# Side-chain edits in a minibinder against a DUF985 protein

The target was a DUF985 domain-containing protein from Actinomycetota.

Target sequence: MTPEEAVELLDLAELPVEGGHWGQSWRSAEASAIYYLLRAPEFSGLHRLAHLEIYAYHAGAPLRMLLLHPDGEVREPVLGLDLAAGQRPQVAVEPGVWQASAPQGEWSLVGTVVVPPYTDDVVEFAKADDLVPRYPSHEDQIRRFARF

Starting binder sequence: QYRMTVEQLMKALPEYIEQFEKNEAKIKAAGGRNRRLDAKSEEIAHRISQTLKMLKLAIEMEEEQQ

Predicted starting complex, target first:
């Protein structure tokens, strides 16, 4: 499967500023789900949700993630299939955790499920200058992934 | 730096509005009973709202630089 095939067959739409391609695959009172395709050098910029988001690996390169927890903990899981290398095909991002991600290769296709469903009032975008003091050993990563 | 600018975000809004209008026309042609088309309009509306939040942040940051 190529990224061009995924865009066509899954009916994904381009994100003109954010980069990447996405499409909603499910929406109900309980949850919403999307497909999300990233091609290097595209990335998902630092943001957080008030709702739970579960990532699932689908295809392509592993997805490298940066997670900044409210208690100051930083985690860098890799979403992928190489279990022996410590990759996992699912990663849960708890409400309030700052998240960013990028393909660890040419492209990655993932799905995410948001519980309760995604709405326009649950997302917050990061300013780098607000986050760096809270996670001082990760300044370079924060500035690389912050859109603001 | 991969920062989003006011100019980029202002250019994206008409593209999303056009996508919304096209999908609403499909709903009207289908008689308003297509669950998939209804979900698509909600999806696009969320993207418009998210873009407006980003635009507010971008404006604030550009004003702080003055």
């Amino acid at each position: 499967m190529t990224p061009e095939e995924a865009v066509e067959l899954l009916d994904l739409a381009e994100l003109p500023v954010e980069g990447g391609h996405w499409g909603q695959s499910w929406r109900s009172a309980e949850a919403s789900a999307i497909y999300y395709l990233l091609r290097a050098p595209e990335f998902s910029g630092l943001h957080r949700l008030a709702h739970l988001e579960i990532y699932a690996y689908h295809a392509g390169a592993p997805l490298r993630m940066l997670l900044l927890h409210p208690d100051g903990e930083v985690r860098e899981p890799v979403l992928g299939l190489d279990l022996a290398a410590g990759q996992r095909p699912q990663v849960a991002v708890e409400p309030g955790v700052w998240q960013a991600s990028a393909p660890q290769g040419e492209w990655s296709l993932v799905g995410t499920v948001v519980v309760p469903p995604y709405t326009d009032d649950v997302v917050e975008f990061a300013k780098a200058d607000d986050l760096v003091p809270r996670y001082p050993s990760h300044e370079d990563q924060i500035r690389r992934f912050a859109r603001f | 730096q991969y920062r989003m600018t006011v100019e980029q975000l202002m250019k994206a809004l008409p593209e999303y509005i056009e996508q919304f209008e096209k999908n609403e026309a499909k709903i009207k042609a289908a008689g308003g009973r297509n669950r998939r088309l209804d979900a698509k309009s909600e999806e696009i509306a969320h993207r418009i709202s998210q873009t407006l939040k980003m635009l507010k942040l971008a404006i604030e940051m550009e004003e702080e630089q003055q």

Every structure and effect described here came from computational prediction, and none was measured.

## The middle of helix 2

Step 1 made the edit p.Gln50Phe in the binder's second helix, where the glutamine hydrogen-bonded to target Tyr118 and lay against Phe125. Binding was evaluated computationally, and the edit hurt it. The new ring met target Glu18 and Phe125 but could not reproduce the hydrogen bond, suggesting that a polar tip mattered more here than added bulk. The starting design remained the parent, the best design so far and the basis for the next step.

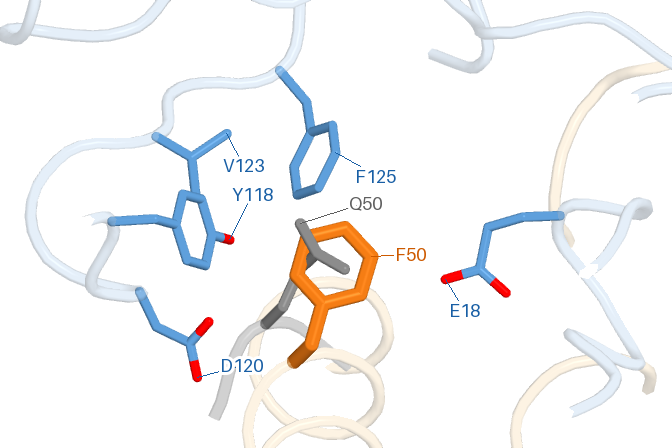
The p.Gln50Phe edit near target Glu18, Tyr118 and Phe125, with the old side chain in gray, the new one in orange and target residues in blue. Here and below, any dashes link polar atoms that lie close in one sampled model; the text goes by what most predictions agree on, which may be fewer bonds.

Step 2, p.Arg47Ser, shortened a helix 2 side chain that rested on target Leu15 and Trp22. With serine installed, the design was predicted to be an equivalent binder, and the edit was not kept. Serine only grazed those residues, and binder Glu15 lost contact with target Pro16. Neither contact appeared to contribute much.

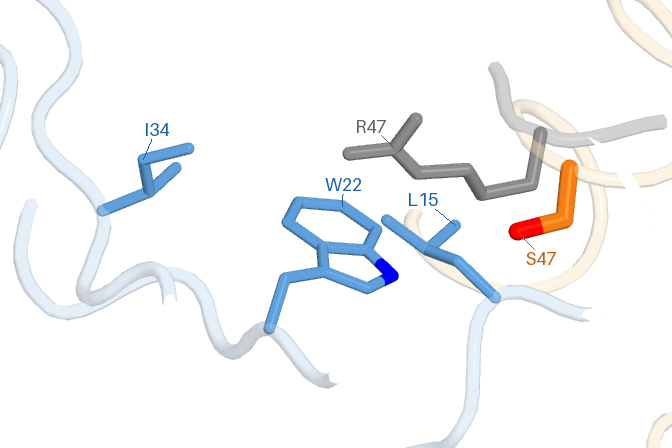
The p.Arg47Ser edit beside target Leu15, Trp22 and Ile34.

## The N-terminal loop and helix 2

Step 3 introduced p.Tyr2Phe in the binder's N-terminal loop. The tyrosine lay against target Phe43, and its backbone hydrogen-bonded to Arg147. In the model, the variant seemed to bind about as strongly as the parent, which stayed in place. Phenylalanine preserved both interactions and also touched target Arg144, so the hydroxyl was probably dispensable.

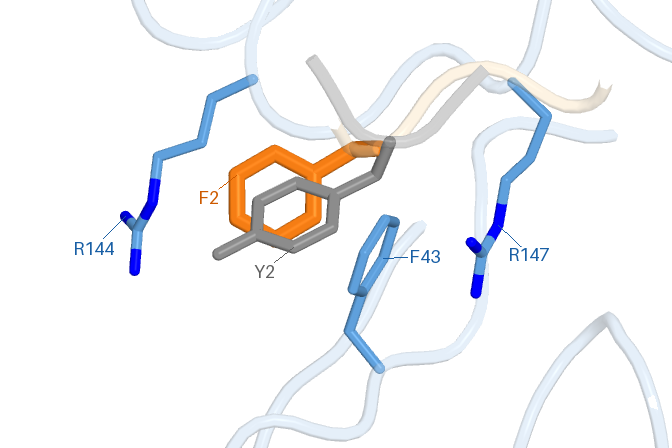
The p.Tyr2Phe edit among target Phe43, Arg144 and Arg147.

Step 4, p.Tyr2Asn + p.Met61Val, changed the same tyrosine along with a methionine late in helix 2 that contacted target Lys127 and Phe148. The pair improved predicted binding, and the variant became the parent. Asn2 retained the tyrosine's contacts and added a hydrogen bond to the backbone of target Arg144. Val61 kept the methionine's partners, while binder Ala58 now reached target Phe148 and binder Glu15 left target Pro16. Either the added hydrogen bond or a closer fit around Phe148 could have accounted for the gain.

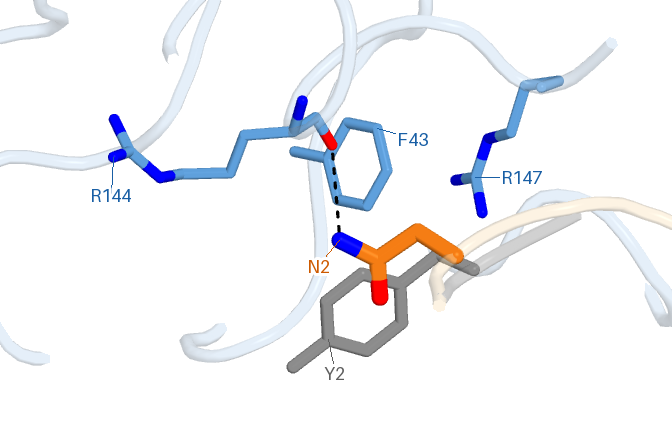
The p.Tyr2Asn edit with target Phe43, Arg144 and Arg147.

Step 5 was p.Met4Ala + p.Ala58Glu. Binder Met4 touched target Val17, Glu18, Arg147 and Phe148 and formed a main-chain hydrogen bond with Arg147, while Ala58 also sat against Phe148. Predicted affinity worsened sharply, and both edits were discarded. The model could no longer place the binder reliably. Removing a large nonpolar side chain and pushing a carboxylate toward the same aromatic ring were both plausible causes.

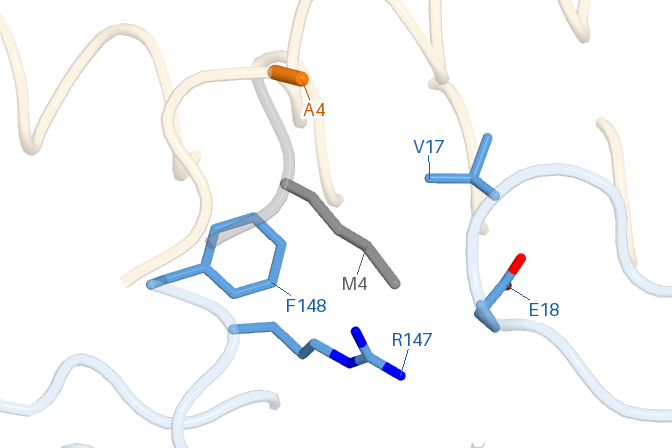
The p.Met4Ala edit, laid onto the parent's pose, near target Val17, Glu18, Arg147 and Phe148.

Step 6, p.Met4Leu + p.Ala39Arg, altered that methionine again, together with a helix 2 alanine that had no consistent target partner. When binding was computed, the pair helped, and both edits were carried forward. Leu4 gave up target Glu18 but kept Val17, Arg147, Phe148 and the main-chain bond. Arg39 only brushed target Gln24 and Arg27, but nearby binder Arg36 gained a salt bridge to target Asp11. Leucine apparently supplied enough nonpolar bulk, although the benefit might have come from the new charge pairing.

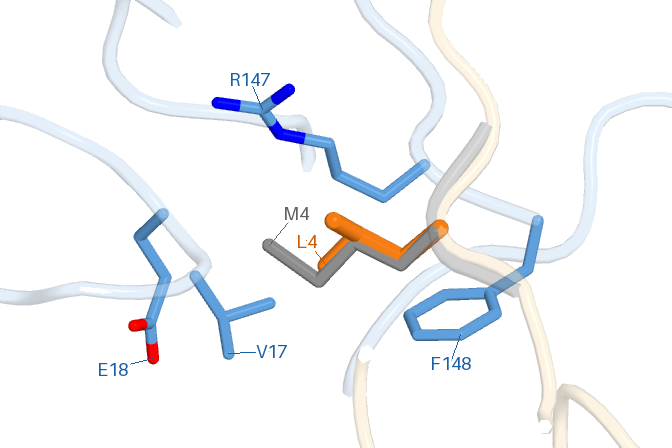
The p.Met4Leu edit against target Val17, Glu18, Arg147 and Phe148.

## Helix 1 and neighboring segments

Step 7, p.Tyr16Ile, replaced a helix 1 ring that leaned on target Pro16. With isoleucine installed, the design was expected to be an equivalent binder, and the parent was retained. Ile16 still met the proline, though binder Lys53 lost a contact with target Phe125. Covering Pro16 did not seem to require an aromatic ring.

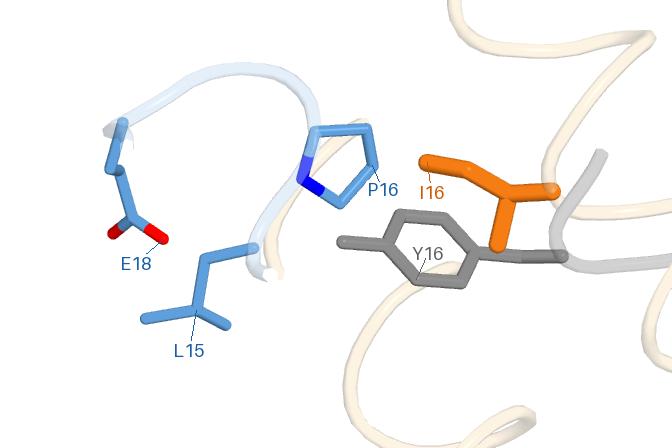
The p.Tyr16Ile edit near target Leu15, Pro16 and Glu18.

Step 8 was p.Glu42Phe in helix 2. The glutamate had paired with target Arg27 in the starting design but had no stable partner in the current parent. The variant appeared, by prediction, to bind about as strongly as the parent and was set aside. Phe42 lay against target Arg27, and binder His46 gained contacts with target Trp22 and Tyr118. Additional contacts thus did not necessarily make a better interface.

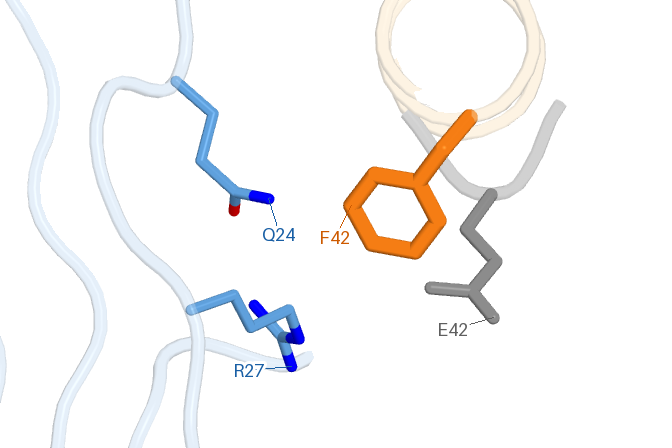
The p.Glu42Phe edit beside target Gln24 and Arg27.

Step 9 combined p.Arg3Phe + p.Arg47Thr. Binder Arg3, in the loop, touched target Arg147 and Phe148 but lay near the like charge of Arg143. Binder Arg47 still rested on target Leu15 and Trp22. The modelled effect was to improve binding, and this variant became the parent. Phe3 spread across target Ala128, Ala146, Arg147 and Phe148, whereas Thr47 kept only Leu15. Binder His46 again met target Trp22 and Tyr118. Since shortening residue 47 had been neutral earlier, exchanging a repelled charge for a nonpolar ring at position 3 was the likelier explanation, though it was not tested alone.

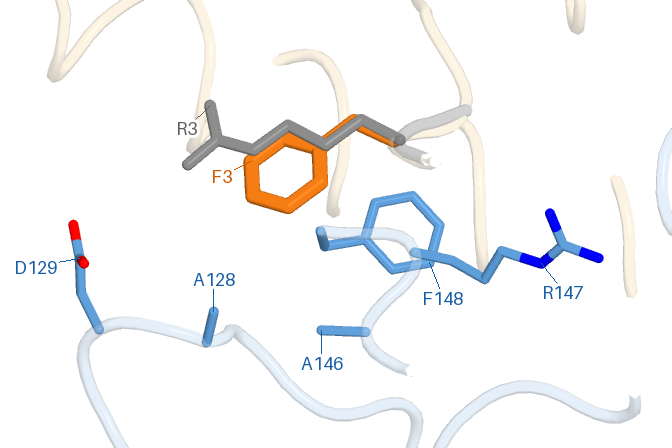
The p.Arg3Phe edit among target Ala128, Asp129, Ala146, Arg147 and Phe148.

Step 10 was p.Leu9Glu + p.Glu42Lys. Binder Leu9, in helix 1, lightly touched target Val17 and Phe148, and Glu42 now just reached target Gln24. Computed affinity fell steeply, and the pair was rejected. No dependable bound arrangement emerged. A charge at position 9 may have disturbed the nonpolar patch or the binder's own core, and Lys42 may have been repelled by target Arg27.

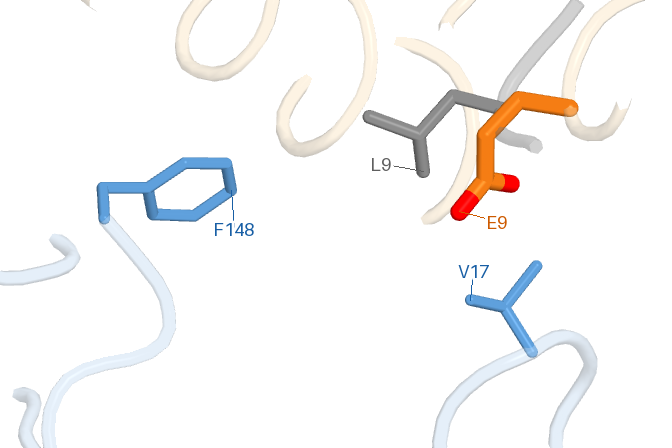
The p.Leu9Glu edit near target Val17 and Phe148.

## The loop backbone and the start of helix 2

Step 11, p.Leu4Pro + p.Arg36Tyr, changed the leucine whose main chain bonded to target Arg147 and the arginine that paired with target Asp11. Evaluation in the model showed that the pair hurt binding badly, so the parent stood. Pro4 kept the leucine's nonpolar contacts but lost the main-chain bond. Binder Asn2 also came away from target Phe43 and Arg144, and binder Phe3 from target Ala128. Tyr36 met Asp11 through a hydrogen bond in place of the salt bridge. Proline has no amide hydrogen and restricts the backbone, so it probably unseated the loop, with the lost charge perhaps adding to the cost.

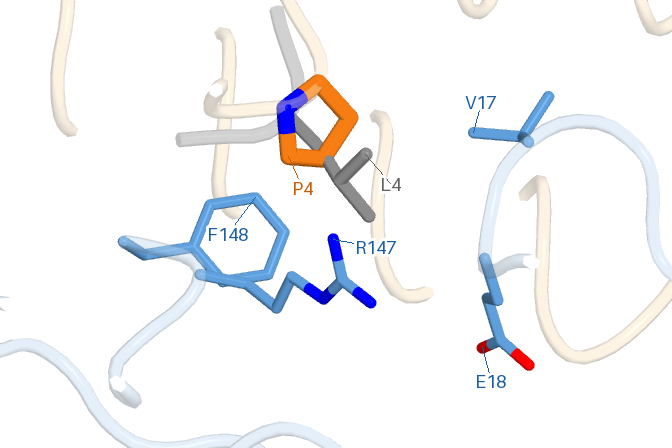
The p.Leu4Pro edit with target Val17, Glu18, Arg147 and Phe148.

Step 12, p.Arg36Met + p.Arg39Glu, removed both the binder's salt bridge to target Asp11 and the arginine that skimmed target Gln24. With these installed, the design was predicted to be an inferior binder and was dropped. Neither new residue held a target contact. The result suggested that positive charge suited this end of helix 2, near the target's aspartate.

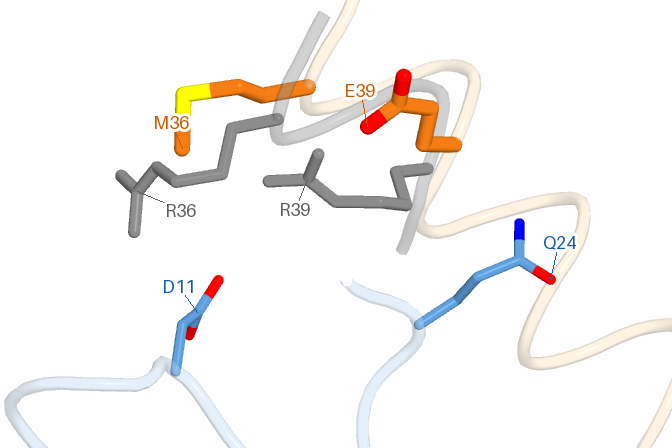
The p.Arg36Met + p.Arg39Glu edits near target Asp11 and Gln24.

## The helices and the target's aromatic surface

Step 13 made the single edit p.His46Thr in helix 2. The histidine lay against target Trp22 and Tyr118 and hydrogen-bonded to Asp120. The variant seemed in the prediction to bind more strongly than the parent, and replaced it. Threonine kept both aromatic contacts without the hydrogen bond. The smaller side chain may have fitted the rings more comfortably, but the contacts alone did not explain the gain.

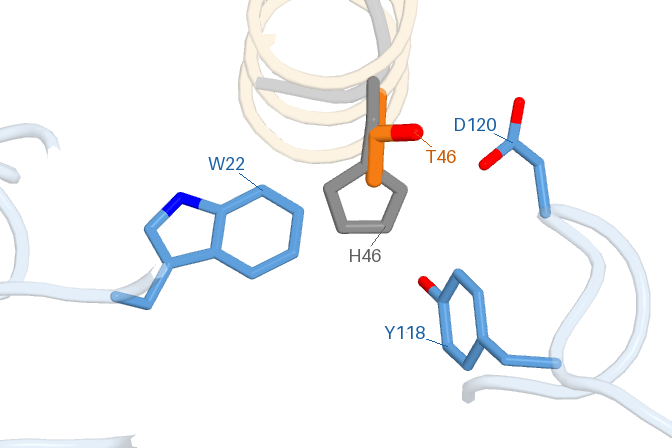
The p.His46Thr edit beside target Trp22, Tyr118 and Asp120.

Step 14, p.Lys26Glu + p.Ile44Leu, changed a residue in each helix, neither in lasting contact with the target. The pair improved modelled binding and was carried forward. Both new residues also stayed clear of the target, and binder Thr47 lost touch with target Leu15. The contacts offered no explanation, although an effect on the binder's own fold was possible, since leucine favors a helix more than isoleucine does.

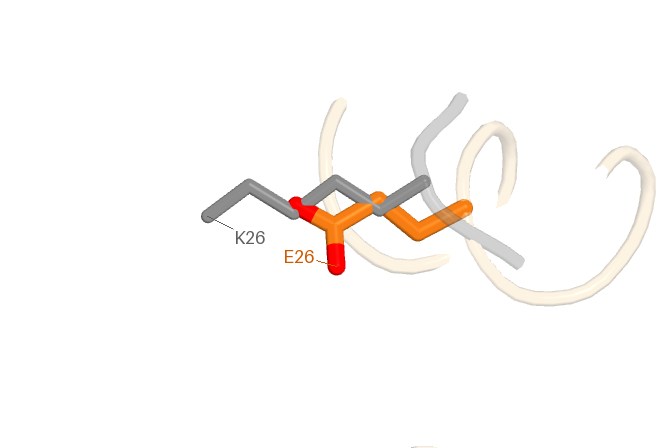
The p.Lys26Glu edit, with no target residue close enough to be drawn.

Step 15 was p.Phe3Val + p.Glu43Leu. Binder Phe3 covered target Ala128 and Ala146 through Phe148. Binder Glu43, in helix 2, lay over target Trp22 and Gly23 and hydrogen-bonded to the backbone of Gln24. Predicted affinity worsened greatly, and the parent was kept. Val3 made only glancing contact with target Ala146 and Arg147. Leu43 touched target Ala13, Trp22 and Gly23 but lacked the hydrogen bond, and binder Lys40 lost its bond to the backbone of target Asp11. Reduced coverage by the loop and lost polar anchoring of the helix could each have contributed.

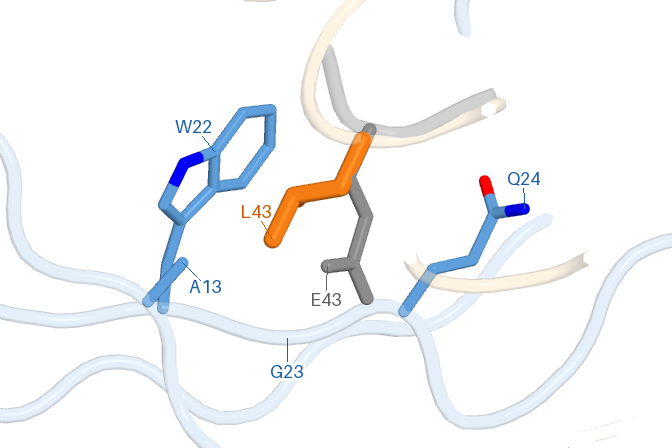
The p.Glu43Leu edit among target Ala13, Trp22, Gly23 and Gln24.

Step 16, p.Gln50Asp + p.Leu57Lys, altered two helix 2 residues that touched target Phe125. Gln50 also bonded to target Tyr118, and Leu57 reached target Lys127 and Phe148. When evaluated computationally, the pair hurt binding severely and was not adopted. The model found no convincing placement for the binder. Aspartate may have been too short to reach Tyr118, while lysine would have put a positive charge between aromatic rings and beside Lys127.

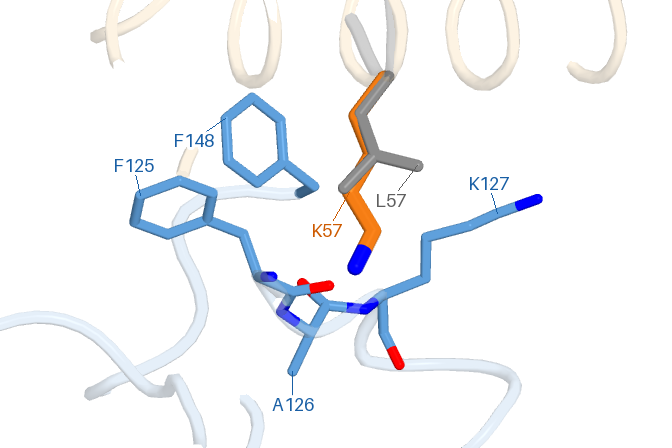
The p.Leu57Lys edit, laid onto the parent's pose, near target Phe125, Ala126, Lys127 and Phe148.

## The interface as a whole

The best design was the product of step 14. It carried p.Tyr2Asn + p.Arg3Phe + p.Met4Leu + p.Lys26Glu + p.Ala39Arg + p.Ile44Leu + p.His46Thr + p.Arg47Thr + p.Met61Val. Its interface was modelled with confidence, and its predicted binding was far better than that of the starting design.

Final binder sequence: QNFLTVEQLMKALPEYIEQFEKNEAEIKAAGGRNRRLDRKSEELATTISQTLKMLKLAIEVEEEQQ

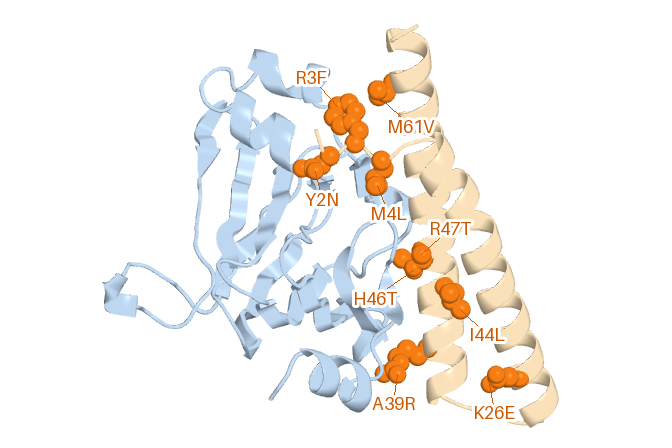
The final complex, with the target in pale blue, the binder in pale orange and side chains that differ from the start as orange spheres.

The predictions favored a nonpolar cluster around target Phe125 and Phe148, supplied by binder Phe3, Leu4, Met54, Leu57, Ala58 and Val61. In the loop, they favored a large ring at position 3 and a bulky aliphatic residue at position 4 that could bond through its main chain to target Arg147. Asn2 added a polar link to target Arg144.

Along helix 2, the favored design set a compact Thr46 against target Trp22 and Tyr118, with hydrogen bonds from Glu43 to the backbone of target Gln24 and from Gln50 to target Tyr118. Binder Arg36, Arg39 and Lys40 offered positive charge to target Asp11. Binder Ser49 and Lys53 bonded to target Asp120, and binder Glu64 paired with target Lys127, though these were never varied. Binder positions 16 and 47 tolerated smaller side chains, and position 42 tolerated a ring.

The predictions disfavored phenylalanine at binder position 50. They also argued against charges at positions 9, 57 and 58, small residues at 3 or 4, proline at 4, a nonpolar residue at 43, aspartate at 50, lysine at 42 and loss of positive charge at 36 and 39. Each of these latter cautions came from paired edits and was therefore less certain.